Q: The target is an RNase A-like domain-containing protein from an unclassified Chryseobacterium.

Target sequence: MATSVTPAPAEASTFTNEAVAESVIRSTIRSNRTAIKSWLKGSNSVDNLVLEYNGVNNIGRGIMRNTGIINELNNARIVLKSNGSGNYFILTAFPK

Starting nanobody, numbered sequentially along the chain: EVQLVESGGGLVQAGGSLRLSCVASGITDDDDYMAWYRQPPGNERDWVATINDDKINYADSVKGRFTVSRDNAKNTLYLQMNSLEPEDTATYYCWDIFDYIWGQGTLVTVSS

A: All structures and effects on binding here are computed, from a model's assessment of the interface, rather than measured.

Q: The first design has Asn57Ser in the binder's CDR2. Asn57 rests against the target's Ser85 and hydrogen-bonds to its backbone. What happens?

A: Predicted affinity is essentially unchanged, so the starting sequence remains the parent. The shorter serine only grazes Ser85, suggesting that the hydrogen bond contributes little.

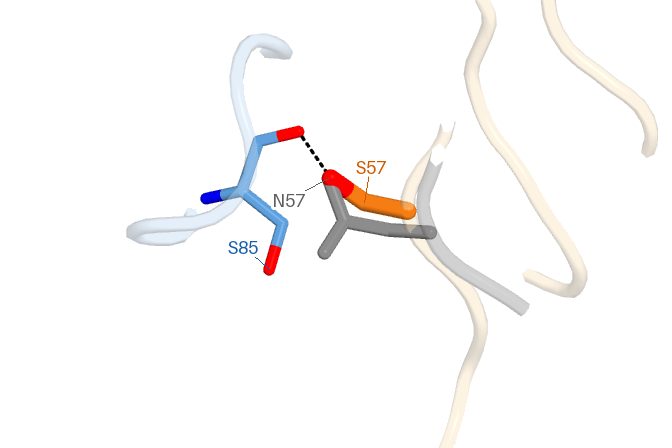
Asn57Ser beside Ser85, with the old side chain gray, the new one orange and target residues blue. Throughout, dashed lines are the polar contacts of just the one model drawn; the text follows the consensus of the predictions, so the two can differ.

Q: What about Ile97Trp with Tyr100Asp, in CDR3? Ile97 touches the target's Asn87 and Tyr88, while Tyr100 covers its Ile25, Arg26, Ile29, Tyr88 and Ile90.

A: The pair is predicted to weaken binding and is dropped. No reliable pose emerges. Tryptophan may be too bulky, or aspartate ill suited to a largely hydrophobic patch.

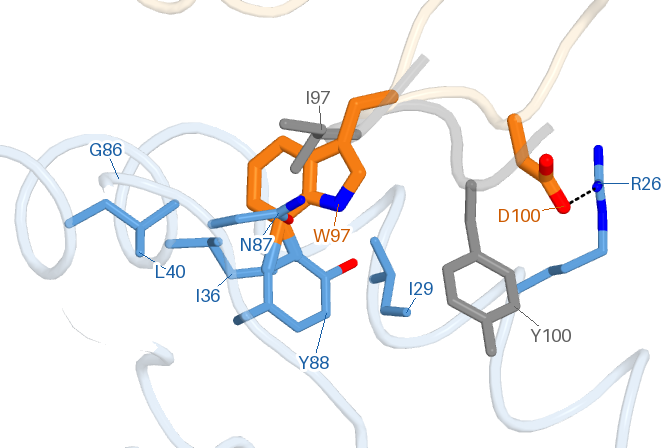
Ile97Trp and Tyr100Asp, with the target's Arg26, Ile29, Asn87 and Tyr88.

Q: And Ile97Met alone? Besides those contacts, Ile97 hydrogen-bonds through its backbone to the target's Tyr88.

A: Computed binding goes up, making this the parent. Met97 keeps those interactions and also reaches Leu40 on a target helix, probably because it is longer and more flexible. The binder's Thr50 and Trp95 also gain contact with Asn87.

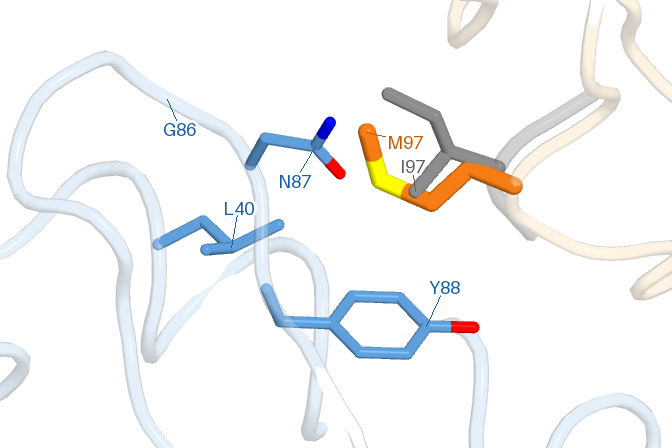
Ile97Met near the target's Leu40, Asn87 and Tyr88.

Q: Next come Tyr33Asn in CDR1 and Phe98Arg in CDR3. Both old rings touch the target's Lys37, and Phe98 also meets Arg33 and Ile36.

A: The modelled interaction gets much weaker, and the parent stays. The complex cannot be placed with confidence. Arginine beside the target's arginine and lysine could be repelled, though the swaps are not separated.

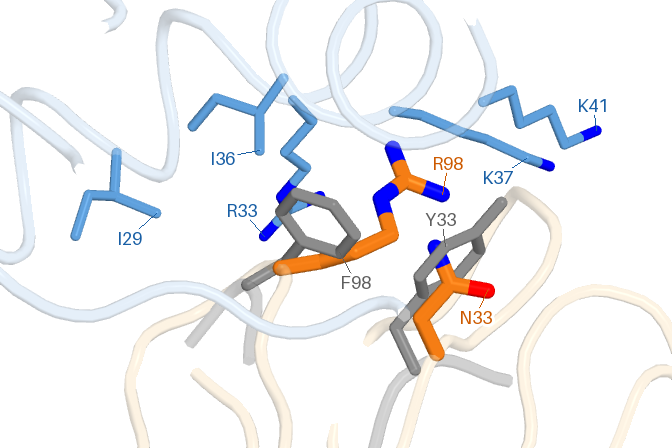
Phe98Arg and Tyr33Asn, with the target's Arg33, Ile36 and Lys37.

Q: Suppose Tyr33Asn joins Asn52Tyr, Asn57Ser and Met97Leu? On the target, Tyr33 touches Lys37, Asn52 bonds to the Gly86 backbone, Asn57 meets Ser85, and Met97 spans Leu40, Asn87 and Tyr88.

A: Predicted affinity holds about level, and none is kept. Asn33 now bonds to the Gly86 backbone, Tyr52 lies against Ser85 and Gly86, and Ser57 still meets Ser85. Leu97 loses Leu40, which the binder's Phe98 picks up. Tolerance of Asn33 here points toward Arg98 as the previous design's problem.

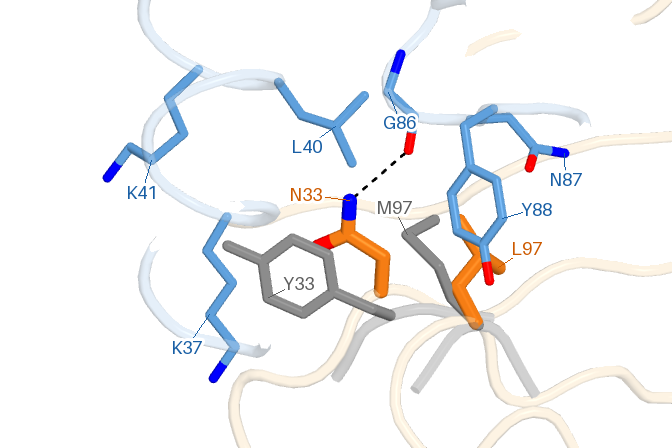
Met97Leu and Tyr33Asn, with the target's Lys37, Leu40, Gly86 and Tyr88.

Q: How do Asp30Glu and Met97Tyr fare? Asp30, in CDR1, forms a salt bridge with the target's Lys37, and Met97 sits between its Leu40 and Tyr88.

A: Computed binding goes down sharply, so both are discarded. There is no trustworthy pose to inspect. Glutamate preserves the charge, which makes crowding by the rigid ring at 97 the likelier explanation.

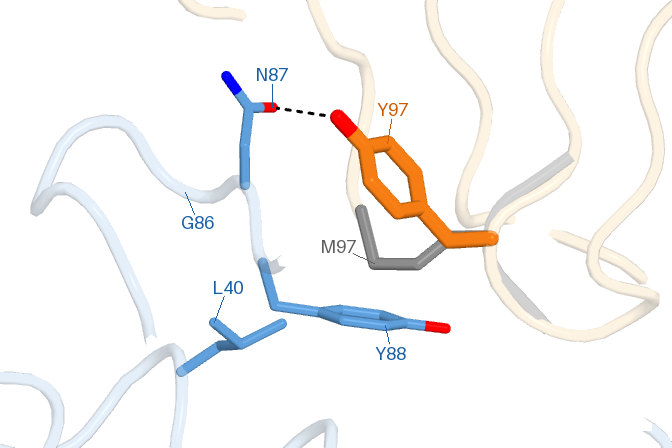
Met97Tyr among the target's Leu40, Gly86, Asn87 and Tyr88.

Q: The binder's Trp95, in CDR3, leans on the target's Asn87 and Tyr88. What does Trp95Thr do?

A: It is predicted to weaken binding and is not kept. Thr95 makes no lasting target contact, and the binder's Tyr37 and Thr50 lose their hydrogen bonds to Asn87. New salt bridges from CDR1 apparently cannot compensate. The large ring may support this part of the interface.

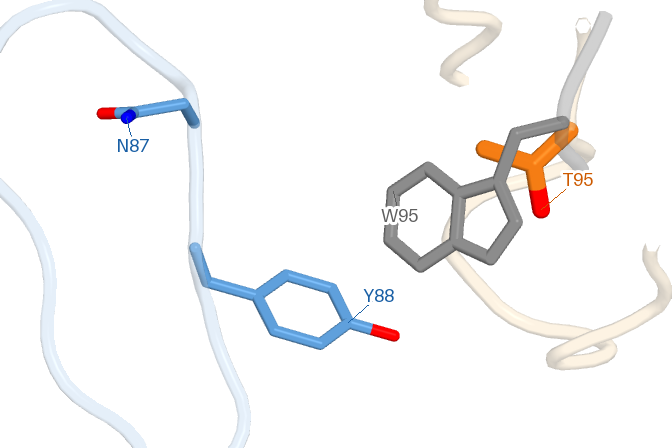
Trp95Thr beside the target's Asn87 and Tyr88.

Q: Now take Asp30Gly, Met97Tyr, Asp99Asn and Tyr100Gln. The aspartates pair with the target's Lys37 and Arg30 respectively, Met97 reaches its Leu40, and Tyr100 covers the patch around its Ile25.

A: Predicted affinity decreases greatly, leaving the parent in place. The pose is too uncertain to read. Lost negative charge, lost hydrophobic surface and another ring at 97 could all contribute.

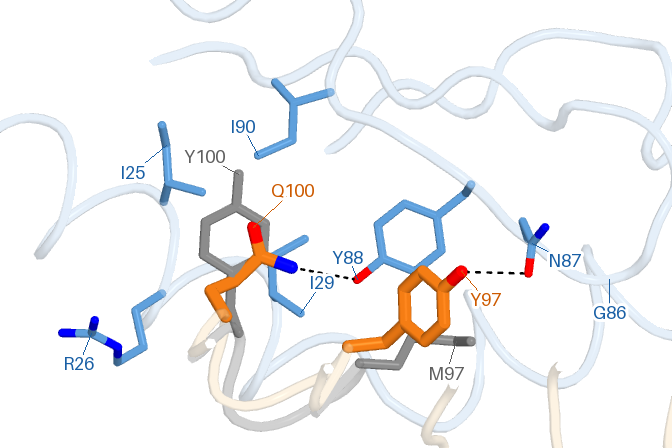
Tyr100Gln and Met97Tyr, with the target's Ile25, Ile29, Tyr88 and Ile90.

Q: What of Tyr33Gly with Tyr100Met? Tyr33 touches the target's Lys37, and Tyr100 has its broad patch plus a backbone hydrogen bond to the target's Arg26.

A: The modelled interaction gets weaker, and neither swap survives. Gly33 has no persistent contact. Met100 retains Ile25, Ile29 and Ile90 but loses Arg26 and Tyr88. Removing either ring could explain the decline.

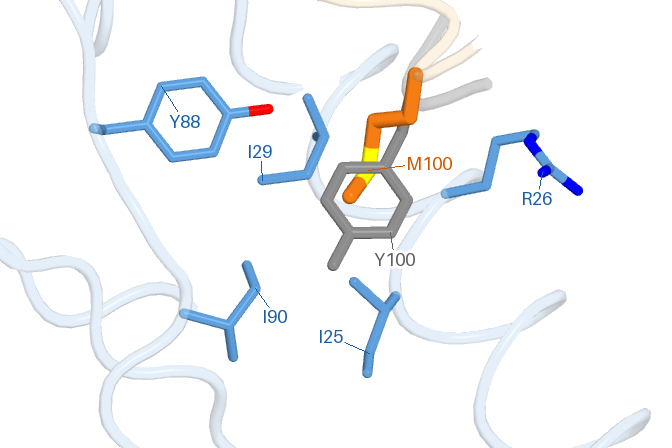
Tyr100Met with the target's Ile25, Arg26, Ile29, Tyr88 and Ile90.

Q: And Tyr33Phe with Asn57Arg, where the old residues touch the target's Lys37 and Ser85 respectively?

A: Computed binding goes down, so the parent stands. Both new residues keep those partners, but the binder's Thr50 loses Asn87 and its Met97 loses Leu40. The swapped residues' own contacts don't explain the result.

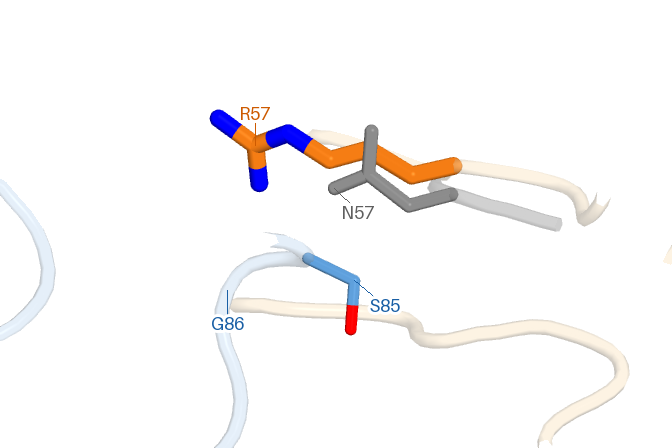
Asn57Arg beside the target's Ser85 and Gly86.

Q: Another design combines Tyr33Gln, Thr50His, Asp53Gln and Phe98Met. On the target, Tyr33 touches Lys37, Thr50 bonds to Asn87, Asp53 pairs with Lys41, and Phe98 lies along Arg33, Ile36 and Lys37. Does anything change?

A: Predicted affinity stays about the same, and so does the parent. The glutamines only brush the target. His50 bonds to the Ser85 backbone, while Met98 keeps the ring's partners and adds a backbone hydrogen bond to Arg33. Gains may offset losses, and position 98 seems able to take a nonaromatic hydrophobic residue.

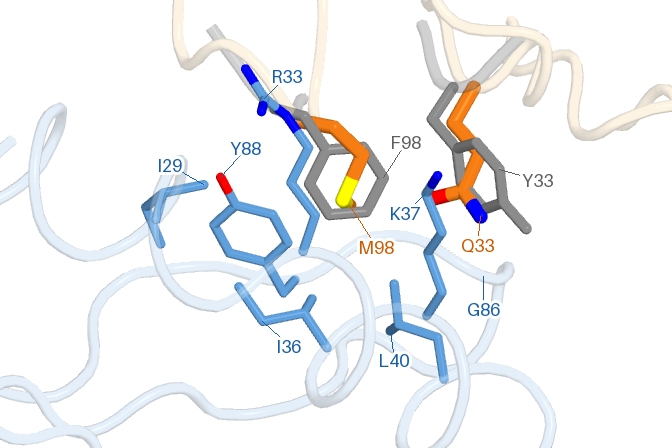
Phe98Met and Tyr33Gln, with the target's Arg33, Ile36, Lys37 and Leu40.

Q: What about Asp29Phe and Phe98His? Asp29, in CDR1, forms a salt bridge with the target's Arg33, which Phe98 also touches.

A: These swaps are predicted to weaken binding severely and are dropped. No dependable pose results. Other designs lost that salt bridge at little apparent cost, so suspicion falls on the more polar histidine near the target's Ile36, or on the added ring at 29.

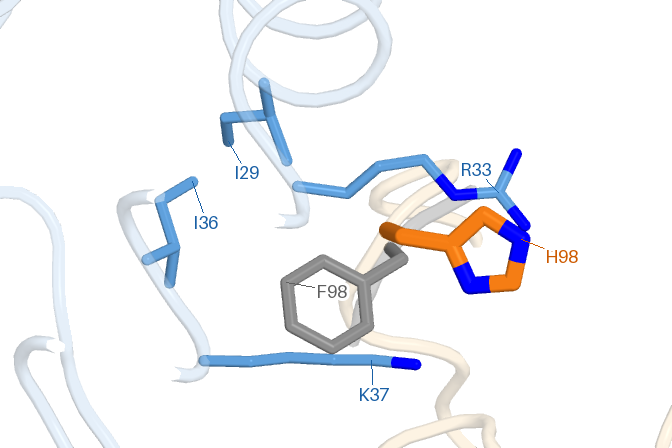
Phe98His with the target's Ile29, Arg33, Ile36 and Lys37.

Q: Consider Thr50Ile, Trp95Phe, Met97Ile and Tyr100Leu. Thr50, Trp95 and Met97 surround the target's Asn87, while Tyr100 stretches from its Ile25 to its Ile90.

A: Predicted affinity decreases, and the set is discarded. Ile50 lies along the target's Ser85 to Asn87 loop, but Phe95 only skims Asn87, Ile97 misses Leu40, and Leu100 keeps just Tyr88. Reduced coverage is a plausible cause, though no single swap can be blamed.

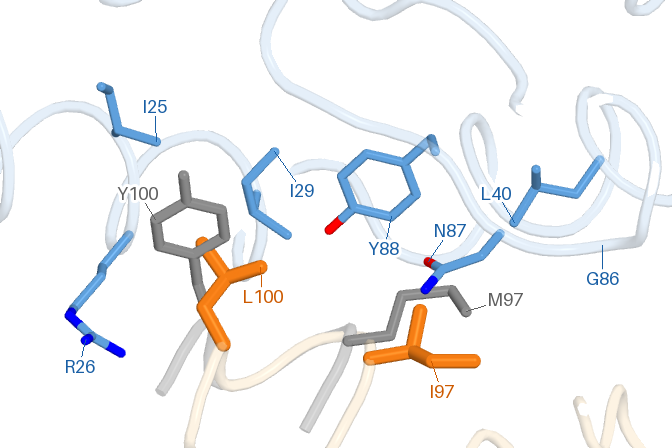
Tyr100Leu and Met97Ile, with the target's Ile25, Leu40, Tyr88 and Ile90.

Q: And Tyr100Met by itself, replacing the ring that touches the target's Ile25, Arg26, Ile29, Tyr88 and Ile90?

A: The modelled interaction gets weaker, so tyrosine stays. Met100 touches only Ile25 and Ile29. Hydrophobicity alone seems insufficient, and a broad ring probably bridges the target's helix and strand better.

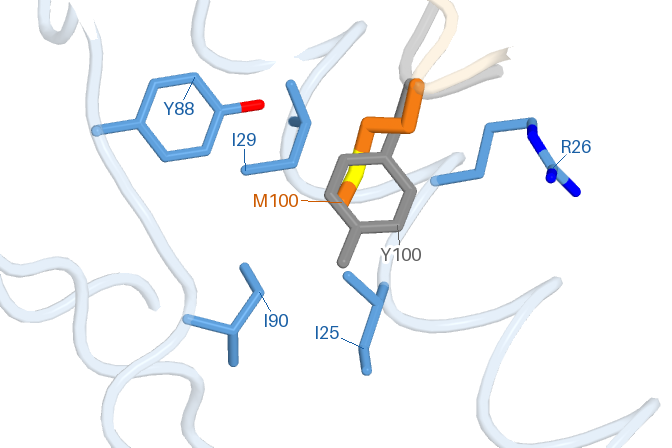
Tyr100Met facing the target's Ile25, Ile29, Tyr88 and Ile90.

Q: Next are Asn57Tyr and Asp99Glu. Asn57 meets the target's Ser85, and Asp99 pairs with its Arg30. What follows?

A: Together they are predicted to strengthen binding, giving a new parent. Tyr57 covers Ser85 and Gly86. Glu99 forms salt bridges with Arg26, Arg30 and Arg33, plus a backbone hydrogen bond to Arg26. Its extra length likely suits this arginine cluster, although the tyrosine may share the credit.

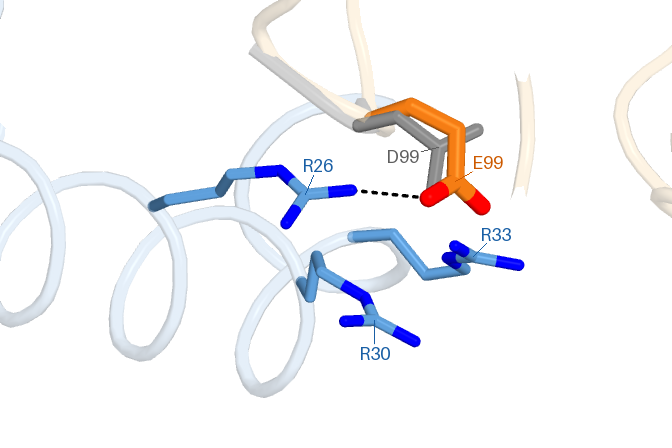
Asp99Glu among the target's Arg26, Arg30 and Arg33.

Q: What happens with Thr50Val and Met97Gly? Both old residues touch the target's Asn87, and Met97 also contacts its Leu40 and Tyr88.

A: Computed binding goes up, and both carry forward. Val50 still touches Asn87, and Gly97 retains the backbone hydrogen bond to Tyr88. The binder's Tyr33 leaves Lys37 for Leu40 and Asn87, perhaps filling the space methionine vacated. Either swap could account for the gain.

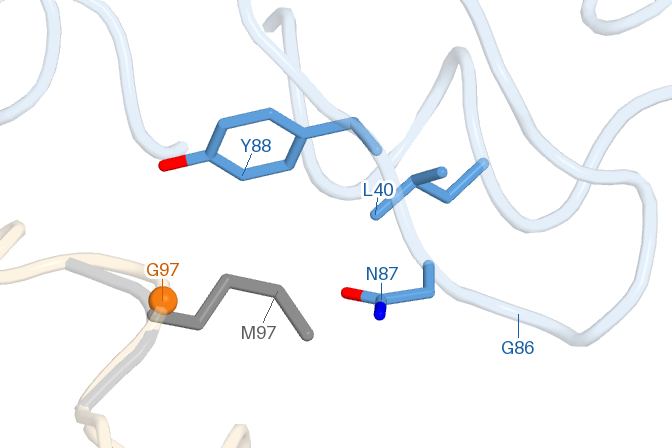
Met97Gly near the target's Leu40, Gly86, Asn87 and Tyr88.

Q: How does Phe98Leu do on this parent? Phe98 lies against the target's Arg33, Ile36 and Lys37.

A: Predicted affinity decreases, so the swap is not adopted. Leu98 touches the same residues, and the contacts offer no explanation. Its smaller surface may fit less snugly beside the binder's Gly97.

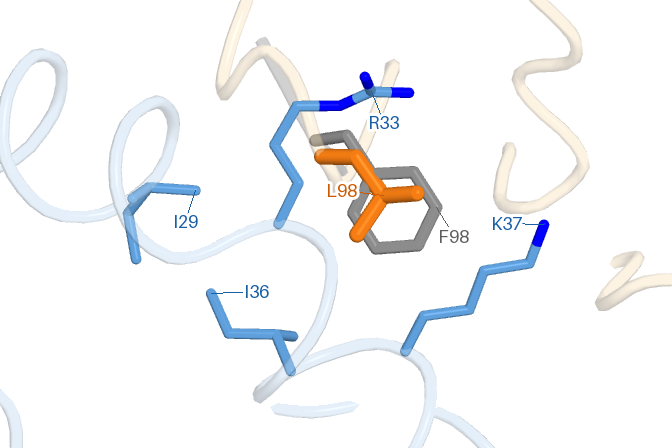
Phe98Leu with the target's Ile29, Arg33, Ile36 and Lys37.

Q: What if Phe98Leu comes with Asp31Leu, Ala35Asn and Gly97Met? In CDR1, Asp31 grazes the target's Arg33 and Ala35 has no regular partner. Gly97 bonds to the target's Tyr88, and Phe98 lies along its helix.

A: The modelled interaction gets stronger, and this becomes the parent. Asn35 hydrogen-bonds to Asn87, Met97 regains Leu40, and the binder's Tyr33 returns to Lys37. Leu98 keeps the ring's partners, while Leu31 makes no lasting contact. Since Phe98Leu alone lowered predicted affinity, the other swaps probably outweigh it or change its fit.

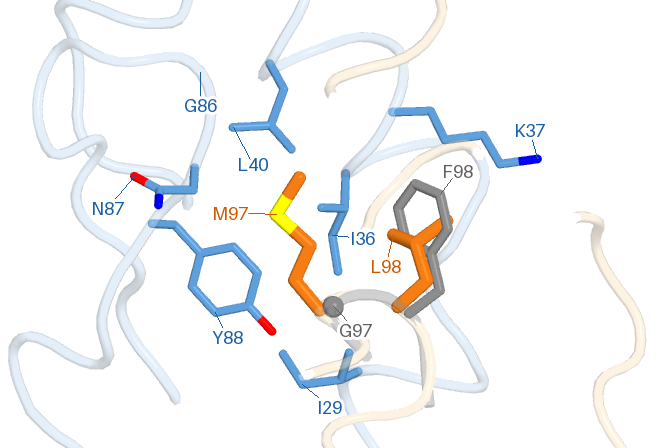
Phe98Leu and Gly97Met, with the target's Ile36, Lys37, Leu40 and Tyr88.

Q: And Tyr100Asn? Here Tyr100 touches the target's Ile25, Arg26, Ile29 and Ile90.

A: Computed binding goes down, and the parent is retained. Asn100 reaches only Ile29. A small polar side chain probably leaves too much of this hydrophobic patch uncovered.

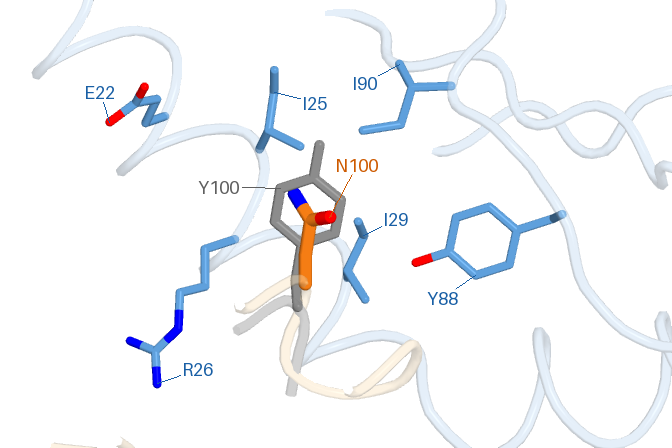
Tyr100Asn with the target's Ile25, Arg26, Ile29 and Ile90.

Q: Which design is best overall?

A: The one carrying Asp31Leu, Ala35Asn, Thr50Val, Asn57Tyr, Ile97Met, Phe98Leu and Asp99Glu. Its predicted affinity is far above that of the start, and its interface is modelled with confidence.

Final sequence: EVQLVESGGGLVQAGGSLRLSCVASGITDDLDYMNWYRQPPGNERDWVAVINDDKIYYADSVKGRFTVSRDNAKNTLYLQMNSLEPEDTATYYCWDMLEYIWGQGTLVTVSS

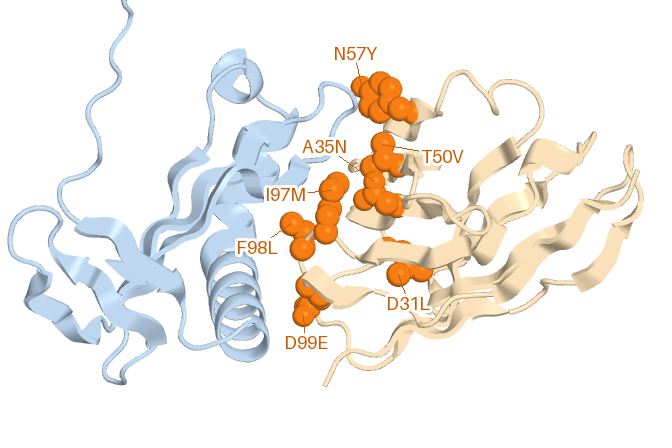
The whole final complex, with the target pale blue, the binder pale orange and side chains that differ from the start as orange spheres.

Q: What does this target want from a binder?

A: The predictions favor an interface centered on CDR3. Tyr100 covers the target's Ile25, Ile29 and Ile90, and every design replacing it lost predicted affinity. Glu99 offers a long acidic side chain to the target's Arg26, Arg30 and Arg33. Position 98 suits a hydrophobic residue against the target's Ile36, with the choice apparently depending on its neighbors. Position 97 supplies a backbone hydrogen bond to the target's Tyr88, either as methionine reaching Leu40 or as glycine with the binder's Tyr33 moving in. Trp95 adds bulk beside Tyr88.

Around that core, the binder's Asn35 and Asn52 hydrogen-bond to the target's Asn87 and Gly86, its Trp47 and Tyr57 flank Ser85, and its Tyr33 and Asp53 meet Lys37 and Lys41. Several of these outer positions seem more tolerant of change.

The predictions argue against shrinking the binder's Trp95 or Tyr100. They also disfavor large rings at 97 and arginine or histidine at 98, though those appeared only alongside other swaps.